# Nanobody variants against ribonuclease P protein component 4

The target is ribonuclease P protein component 4 from Methanococcales.

Target sequence: MKLKKKFLEKSKKVAEERINILMNLAEKESNSGKTERSKNYVLLGKKIAMRMRMPYPKEWKRRICKNCGSFLIYGKNARVRTKAKNYPHVVITCLECNSITRIPIKTAKK

Starting nanobody, numbered sequentially along the chain: EVQLVESGGGLVQPGGSLRLSCAASGFDIVFNNMSWVRQAPGKGLEWIGRIDIDGNAKYNPSLKSLVTISRDNSKNTLYLQMNSLRAEDTATYYCARNDDDYDDSIEDLDIWGQGTTVTVSS

Predicted structure:
């Protein structure tokens, strides 16, 4: 058990490093307007996290359109609005697929 | 507009089979884990299972032998095959999108369909 947990944690750290590389590539391609290549990098990153049974890194999760897989560049391929009444949310319009996504600003710690 | 629409429900005899469909619009299911949930009349929500982005499914252990979840990314459609149906399988069946690829709880389902009703009666 302890030895298996140690190897799993090392593998998850390697997976996080690979996800970071893919997300930096996804960002680069998205900035260059190469949306399909960017989406492919996003999909690969999500598959790594799923196969390793780990949550997607929080710093990247909020920068991905859940609807079409686009890497979001706020002010470029995404429009951002905030709504604070009842539910503090960031409302993101993805300009690649024209969908609206709501992202909670705060994690629930109740 | 993000939408999930279930179809294929109806009246079926005990021992019968039924295939439900869930058509997604406004988002690509290829990037999302997808789930099926049901609610029998007067009962709470019961998680059936989910299918991940690689096409691998995880099921509620009590339903595992009765159901199969599949997806067709080219049609943006999720399916639920149900076999050997019993009266207790009478319910409204919902498809839903998982908010978190890691978490399988009903509370983490962010987009829901309106449901399709299955009635198992002789």
């Amino acid at each position: 058990m302890k030895l298996k947990k140690k190897f799993l944690e090392k593998s998850k750290k390697v997976a996080e490093e690979r996800i970071n590389i893919l997300m930096n590539l996804a960002e680069k391609e998205s900035n260059s307007g190469k949306t399909e290549r960017s989406k492919n990098y996003v999909l690969l990153g999500k598959k790594i996290a799923m196969r390793m049974r780990m949550p997607y890194p929080k710093e990247w999760k909020r920068r991905i359109c859940k609807n079409c897989g686009s890497f979001l560049i706020y002010g470029k391929n995404a429009r951002v609005r905030t709504k604070a009444k009842n539910y503090p949310h960031v409302v993101i319009t993805c300009l690649e697929c024209n969908s609206i996504t709501r992202i909670p600003i705060k994690t629930a710690k109740k | 507009e993000v939408q999930l629409v279930e179809s294929g429900g109806g009246l079926v005899q005990p021992g019968g089979s039924l295939r439900l469909s869930c058509a997604a619009s406004g988002f690509d299911i290829v990037f999302n884990n997808m789930s099926w949930v049901r609610q029998a009349p007067g009962k709470g929500l019961e998680w059936i299972g989910r299918i991940d982005i690689d096409g691998n499914a995880k099921y509620n252990p009590s339903l595992k032998s009765l159901v199969t979840i599949s997806r067709d990314n080219s049609k943006n459609t999720l399916y639920l095959q149900m076999n050997s149906l019993r009266a207790e399988d009478t319910a409204t069946y919902y498809c839903a999108r998982n908010d978190d690829d890691y978490d399988d709880s009903i509370e983490d389902l962010d987009i829901w369909g309106q449901g399709t009703t299955v009635t198992v009666s002789s």

Every structure and every verdict on binding here comes from a computed prediction of the interface, not from measurement.

## I53L

The binder's I53, in CDR2, rests against target K46, K47 and M50. Following I53L, how does binding compare with that of the starting design, our first parent?

Prediction: It binds better than the parent.

Leucine touches the same residues. Elsewhere, binder D99 gains a salt bridge to target K66, while binder N32 loses its hydrogen bonds to that lysine. Leucine branches farther from the backbone and may fit this helical surface more comfortably. I53L carries forward.

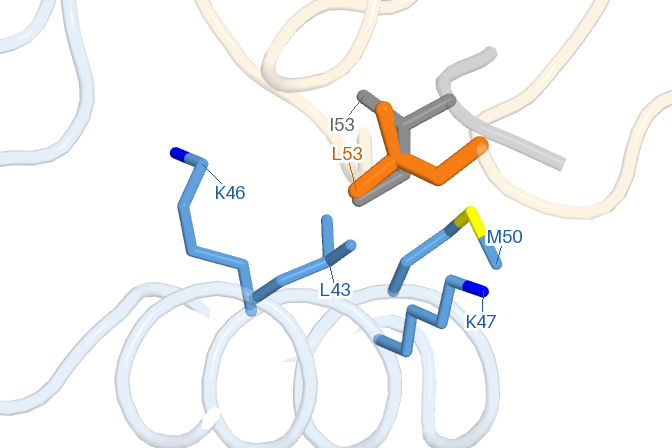
I53L beside target L43, K46, K47 and M50, with the old side chain gray, the new one orange and target residues blue. Each close-up shows one of several predicted models, with close polar atoms joined by dashes; the discussion ignores those that don't recur across predictions.

## D54E

The binder's D54, in CDR2, forms salt bridges with target K47 and R51 and touches M50. Is the D54E variant better, worse or the same as the parent for binding?

Prediction: Worse.

Glutamate keeps the bridge to R51 but merely lies against K47, and binder F31 loses contact with target K46. The charge is unchanged, so the longer side chain probably places it less well. D54 stays.

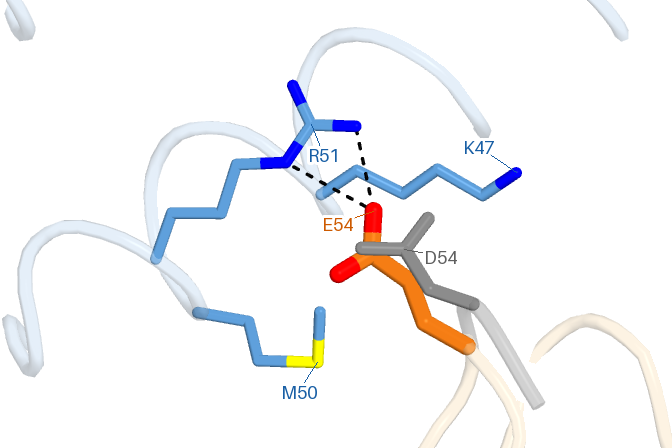
D54E with target K47, M50 and R51.

## G26L

In CDR1, the binder's G26 only grazes target N67. Would G26L make a stronger or a weaker candidate?

Prediction: Neither; it seems about equivalent.

Leucine also just brushes N67, apparently finding little to bury itself against. The parent is unchanged.

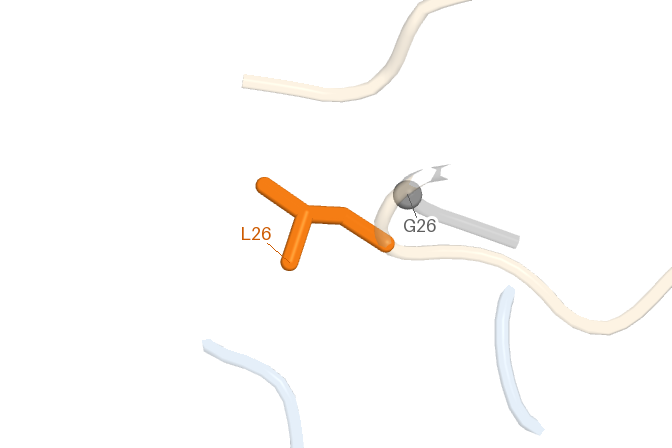
G26L, with no target residue near enough to draw.

## D52Y and D54S

The binder's D52 and D54 both touch target M50, and D54 pairs with target K47 and R51. Do D52Y and D54S together weaken or strengthen the association?

Prediction: They weaken it greatly.

The variant has no reliable modelled placement. Lost charge pairing or a crowding tyrosine could be responsible, but we cannot separate the two. Neither mutation is kept.

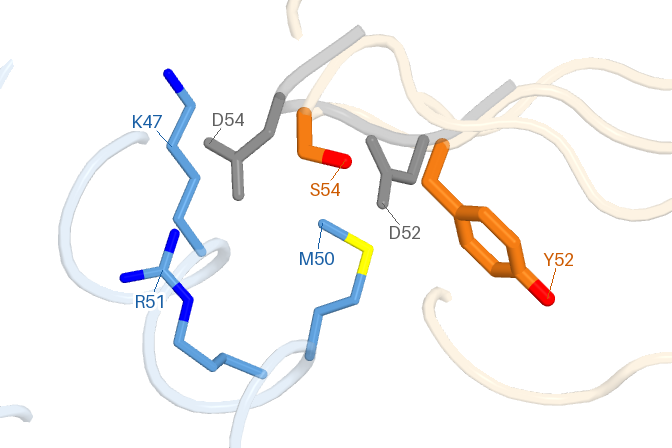
D52Y and D54S with target K47, M50 and R51.

## N33S

The binder's N33, in CDR1, makes only glancing contact with target M50. Following N33S, how does binding compare with the parent's?

Prediction: The variant binds better.

Serine has no lasting target contact, but binder N32 regains its hydrogen bond to the backbone of target K66, and binder D101 settles against M50. The benefit seems indirect, perhaps from giving neighbors room. N33S joins the parent.

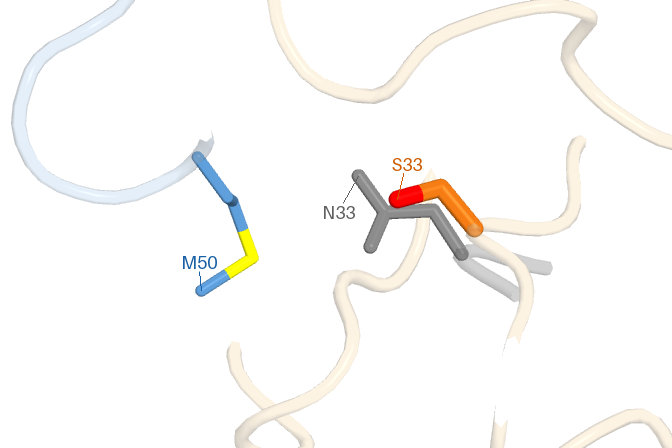
N33S with target M50.

## N32H

In CDR1, the binder's N32 hydrogen-bonds to the backbone of target K66. Is N32H better, worse or the same for binding?

Prediction: About the same.

Histidine keeps that bond and leans on K66, and binder F31 reaches target V42. However, binder N98 and D99 lose their backbone hydrogen bonds to K66, so gains and losses may cancel. The parent stands.

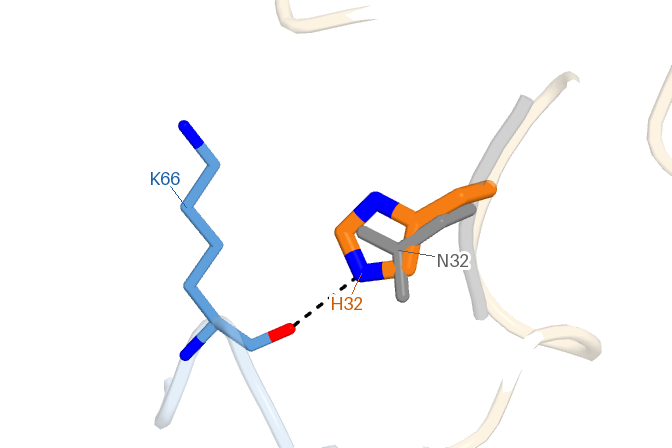
N32H with target K66.

## D28Q and N98G

The binder's D28, in CDR1, bonds backbone to backbone with target N67, while the backbone of its N98, in CDR3, bonds to target K66. Would D28Q with N98G make a stronger or a weaker candidate?

Prediction: Much weaker, it seems.

Both hydrogen bonds survive, but other CDR3 contacts shift. Binder D101 leaves target K46 and M50 for K61, binder D100 takes over K46, and binder D99 loses its backbone bond to K66. Glycine may loosen the loop, though its effect is not isolated. Both mutations are dropped.

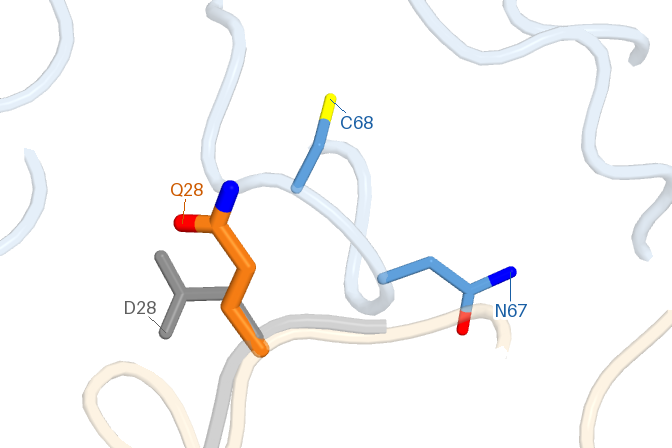
D28Q with target N67 and C68.

## R97N

The binder's R97, in CDR3, lies against target K66 despite their shared positive charge, and hydrogen-bonds to target N67. Does R97N weaken or strengthen the association?

Prediction: It weakens it sharply.

No dependable bound arrangement emerges. Arginine's reach, packing and hydrogen bond probably outweigh any repulsion. R97 stays.

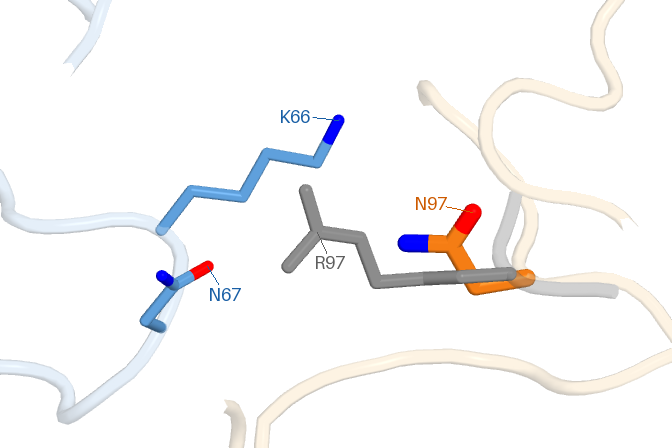
R97N with target K66 and N67.

## D54N

The binder's D54 pairs with target K47 and R51, and asparagine has a similar shape without the charge. Following D54N, how does binding compare?

Prediction: The variant binds worse than the parent.

Asparagine touches K47 and hydrogen-bonds to its backbone, but the salt bridges vanish, and binder L53 loses contact with target K47 and M50. Together with D54E, this suggests that both charge and length matter. We keep D54.

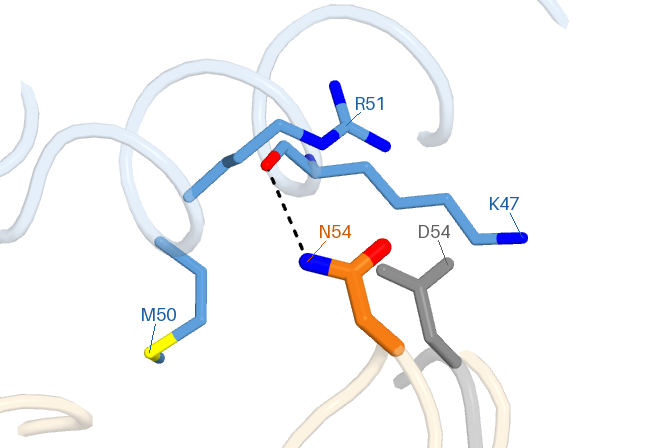
D54N with target K47, M50 and R51.

## Y102A

In CDR3, the binder's Y102 lies across target loop residues R53, M54 and P55, its backbone hydrogen-bonding to R53. Is Y102A better, worse or the same for binding?

Prediction: Far worse.

Alanine still touches M54 and P55 but loses R53, and binder N98 loses its backbone bond to target K66. A methyl group probably cannot replace the broad aromatic surface. Y102 stays.

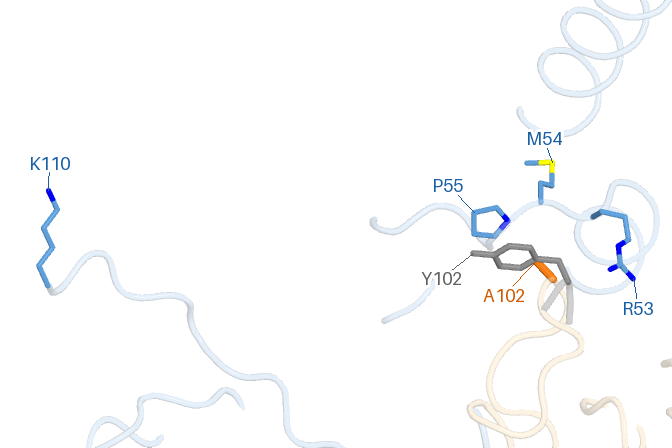
Y102A with target R53, M54, P55 and K110.

## K58D

The binder's K58, in CDR2, sits near another positive charge, target R53. Would K58D make a stronger or a weaker candidate?

Prediction: Weaker, it seems.

Aspartate scarcely reaches R53 and forms no salt bridge. The contacts do not explain the decline. The parent keeps K58.

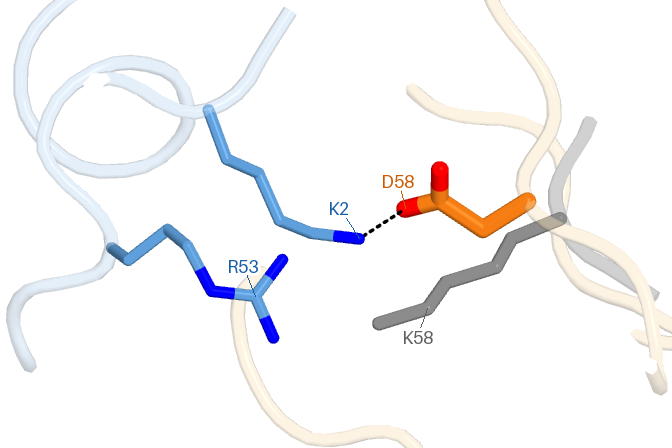
K58D with target K2 and R53.

## R97D

The binder's R97 contacts target K66 and N67, and R97D reverses its charge. Does this weaken or strengthen the association?

Prediction: It weakens it greatly.

The binder cannot be placed with confidence. As with asparagine, a short side chain probably cannot do arginine's job, even with a charge opposite to K66. The mutation is dropped.

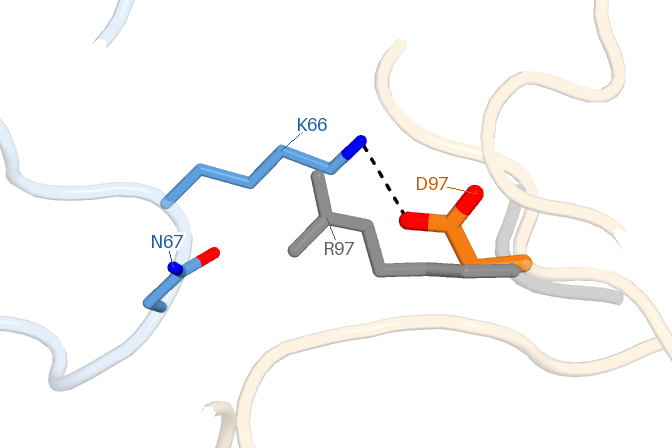
R97D with target K66 and N67.

## N32H and D103S

The binder's N32 bonds to the backbone of target K66, while its D103, in CDR3, has no persistent target contact. Following N32H and D103S, how does binding compare?

Prediction: The variant binds better than the parent.

Histidine again keeps the bond and rests on K66, while binder N98 and D99 lose their backbone bonds to it. Serine makes no stable contact. Since N32H alone changes little in this same parent, D103S likely supplies the gain, at least alongside histidine, though the contacts do not show how. Both carry forward.

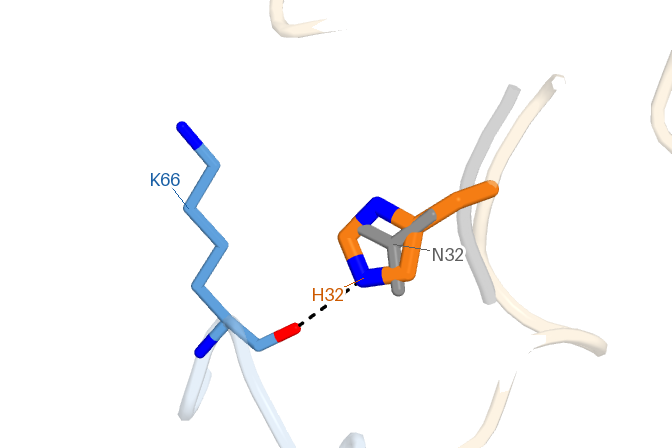
N32H beside target K66.

## D28Y and L53W

The binder's D28 shares a backbone hydrogen bond with target N67, and its L53 nestles among target K46, K47 and M50. Is D28Y with L53W better, worse or the same for binding?

Prediction: Far worse.

The modelled complex is too uncertain to read contacts from. Tryptophan may be too bulky against the helix, but the tyrosine could also contribute. Neither is kept.

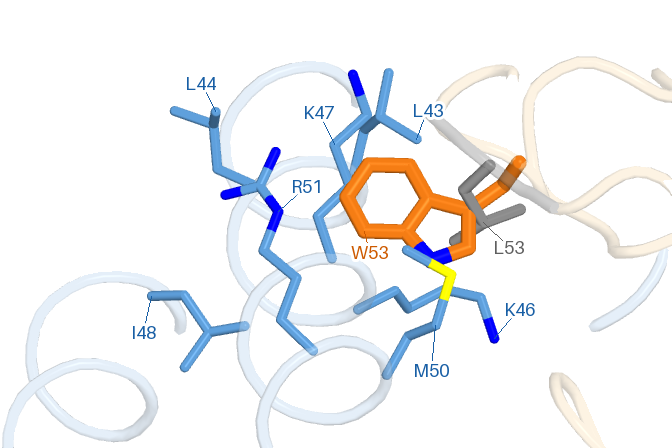
L53W, laid onto the parent's pose, with target L43, L44, K46, K47, I48, M50 and R51.

## D54F and R97E

The binder's D54 bridges to target K47 and R51, and its R97 meets target K66 and N67. Would D54F with R97E make a stronger or a weaker candidate?

Prediction: Much weaker, it seems.

No trustworthy placement appears. Single mutations at either position already lower predicted binding, so both changes may contribute. The parent stands.

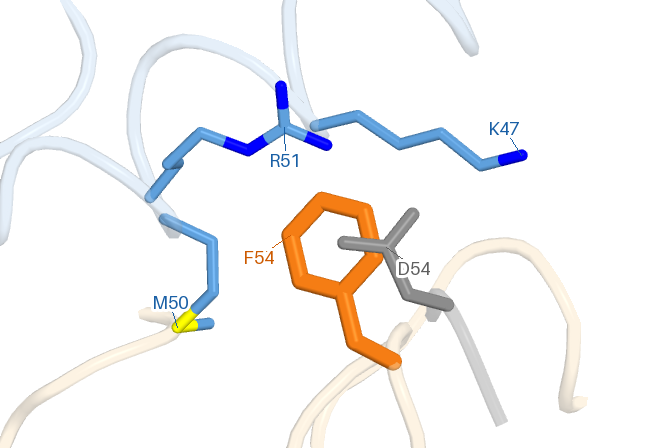
D54F with target K47, M50 and R51.

## D28L and L53F

The binder's D28 holds target N67 through the backbone, and its L53 touches target K46, K47 and M50. Do D28L and L53F weaken or strengthen the association?

Prediction: They weaken it severely.

The binding arrangement is again uncertain. An aromatic ring at binder position 53 may crowd the helix, but both aromatic variants also change position 28, so the cause remains open. Both mutations are dropped.

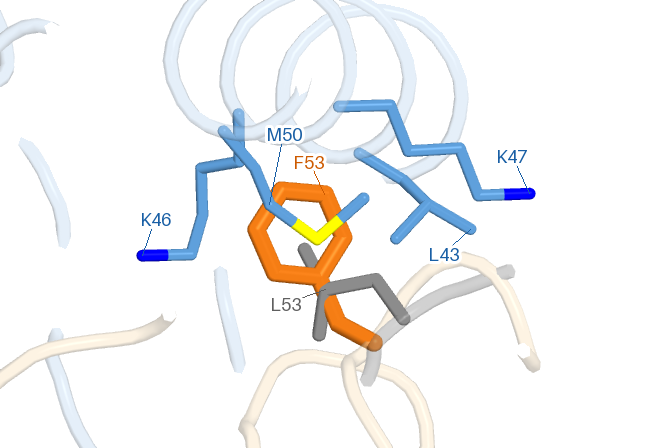
L53F, laid onto the parent's pose, with target L43, K46, K47 and M50.

## D28K and D100N

The binder's D28 has its backbone bond to target N67, while its D100, in CDR3, has no regular target partner. Following D28K and D100N, how does binding compare?

Prediction: The variant binds better than the parent.

Lysine preserves the backbone bond, and asparagine finds no lasting partner. The contacts do not explain the gain, and neither mutation can take sole credit. Both join the parent.

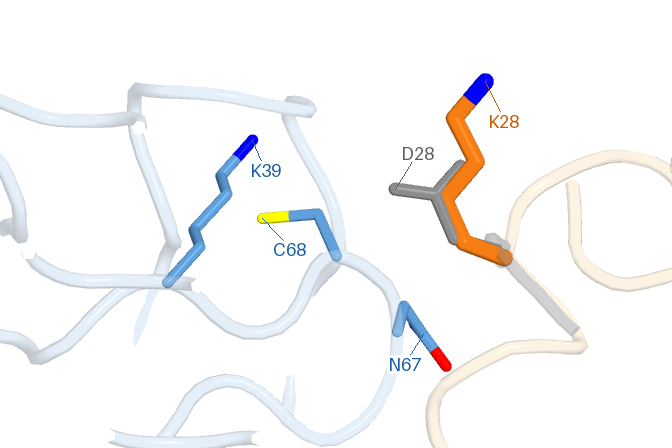
D28K with target K39, N67 and C68.

## N100R

The binder's N100 makes no sustained contact with the target. Is N100R better, worse or the same for binding?

Prediction: About the same.

Arginine makes none either, which probably explains why the extra size and charge matter little. The parent keeps N100.

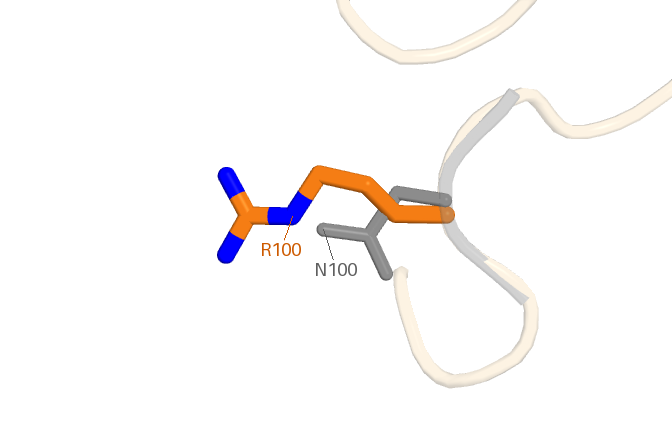
N100R, with no target residue near enough to draw.

## The resulting design

The best design carries D28K, N32H, N33S, I53L, D100N and D103S. It is predicted to bind far better than the start, and its interface is modelled with confidence.

Final sequence: EVQLVESGGGLVQPGGSLRLSCAASGFKIVFHSMSWVRQAPGKGLEWIGRIDLDGNAKYNPSLKSLVTISRDNSKNTLYLQMNSLRAEDTATYYCARNDNDYSDSIEDLDIWGQGTTVTVSS

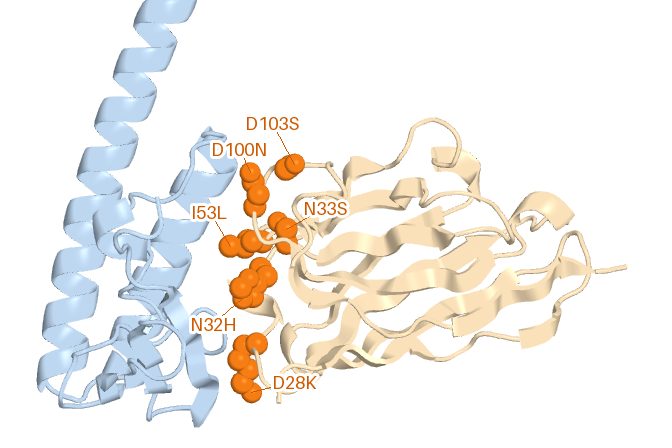
The whole final complex, with the target pale blue, the binder pale orange and side chains that differ from the start as orange spheres.

## What does this target want from a binder?

Along the target's basic helical surface, the predictions favor well-placed acids beside hydrophobic packing. Binder D54 pairs with target K47 and R51, and outperforms both glutamate and asparagine. Binder D101 pairs with target K46. Leucine is preferred at binder position 53, against target K46, K47 and M50, while binder F31 spans target K39, L43, K46, C68 and G69, although no variant tests F31 or D101.

At the target's K66 and N67 loop, the predictions favor a long arginine at binder position 97, despite the like charge, with binder D99 and D110 supplying salt bridges to K66. Binder position 32 can hydrogen-bond as asparagine or histidine, and position 28 bonds through its backbone. On the target loop from R53 to P55, the broad ring of binder Y102 is strongly favored over alanine. Serine is favored at binder positions 33 and 103, the latter alongside H32, even without steady contacts.

The predictions argue against shortening binder R97 or Y102, neutralizing or lengthening D54, and, less certainly, putting an aromatic residue at position 53. They also argue against adding an acid simply because a positive target residue is nearby, as K58D and R97D show.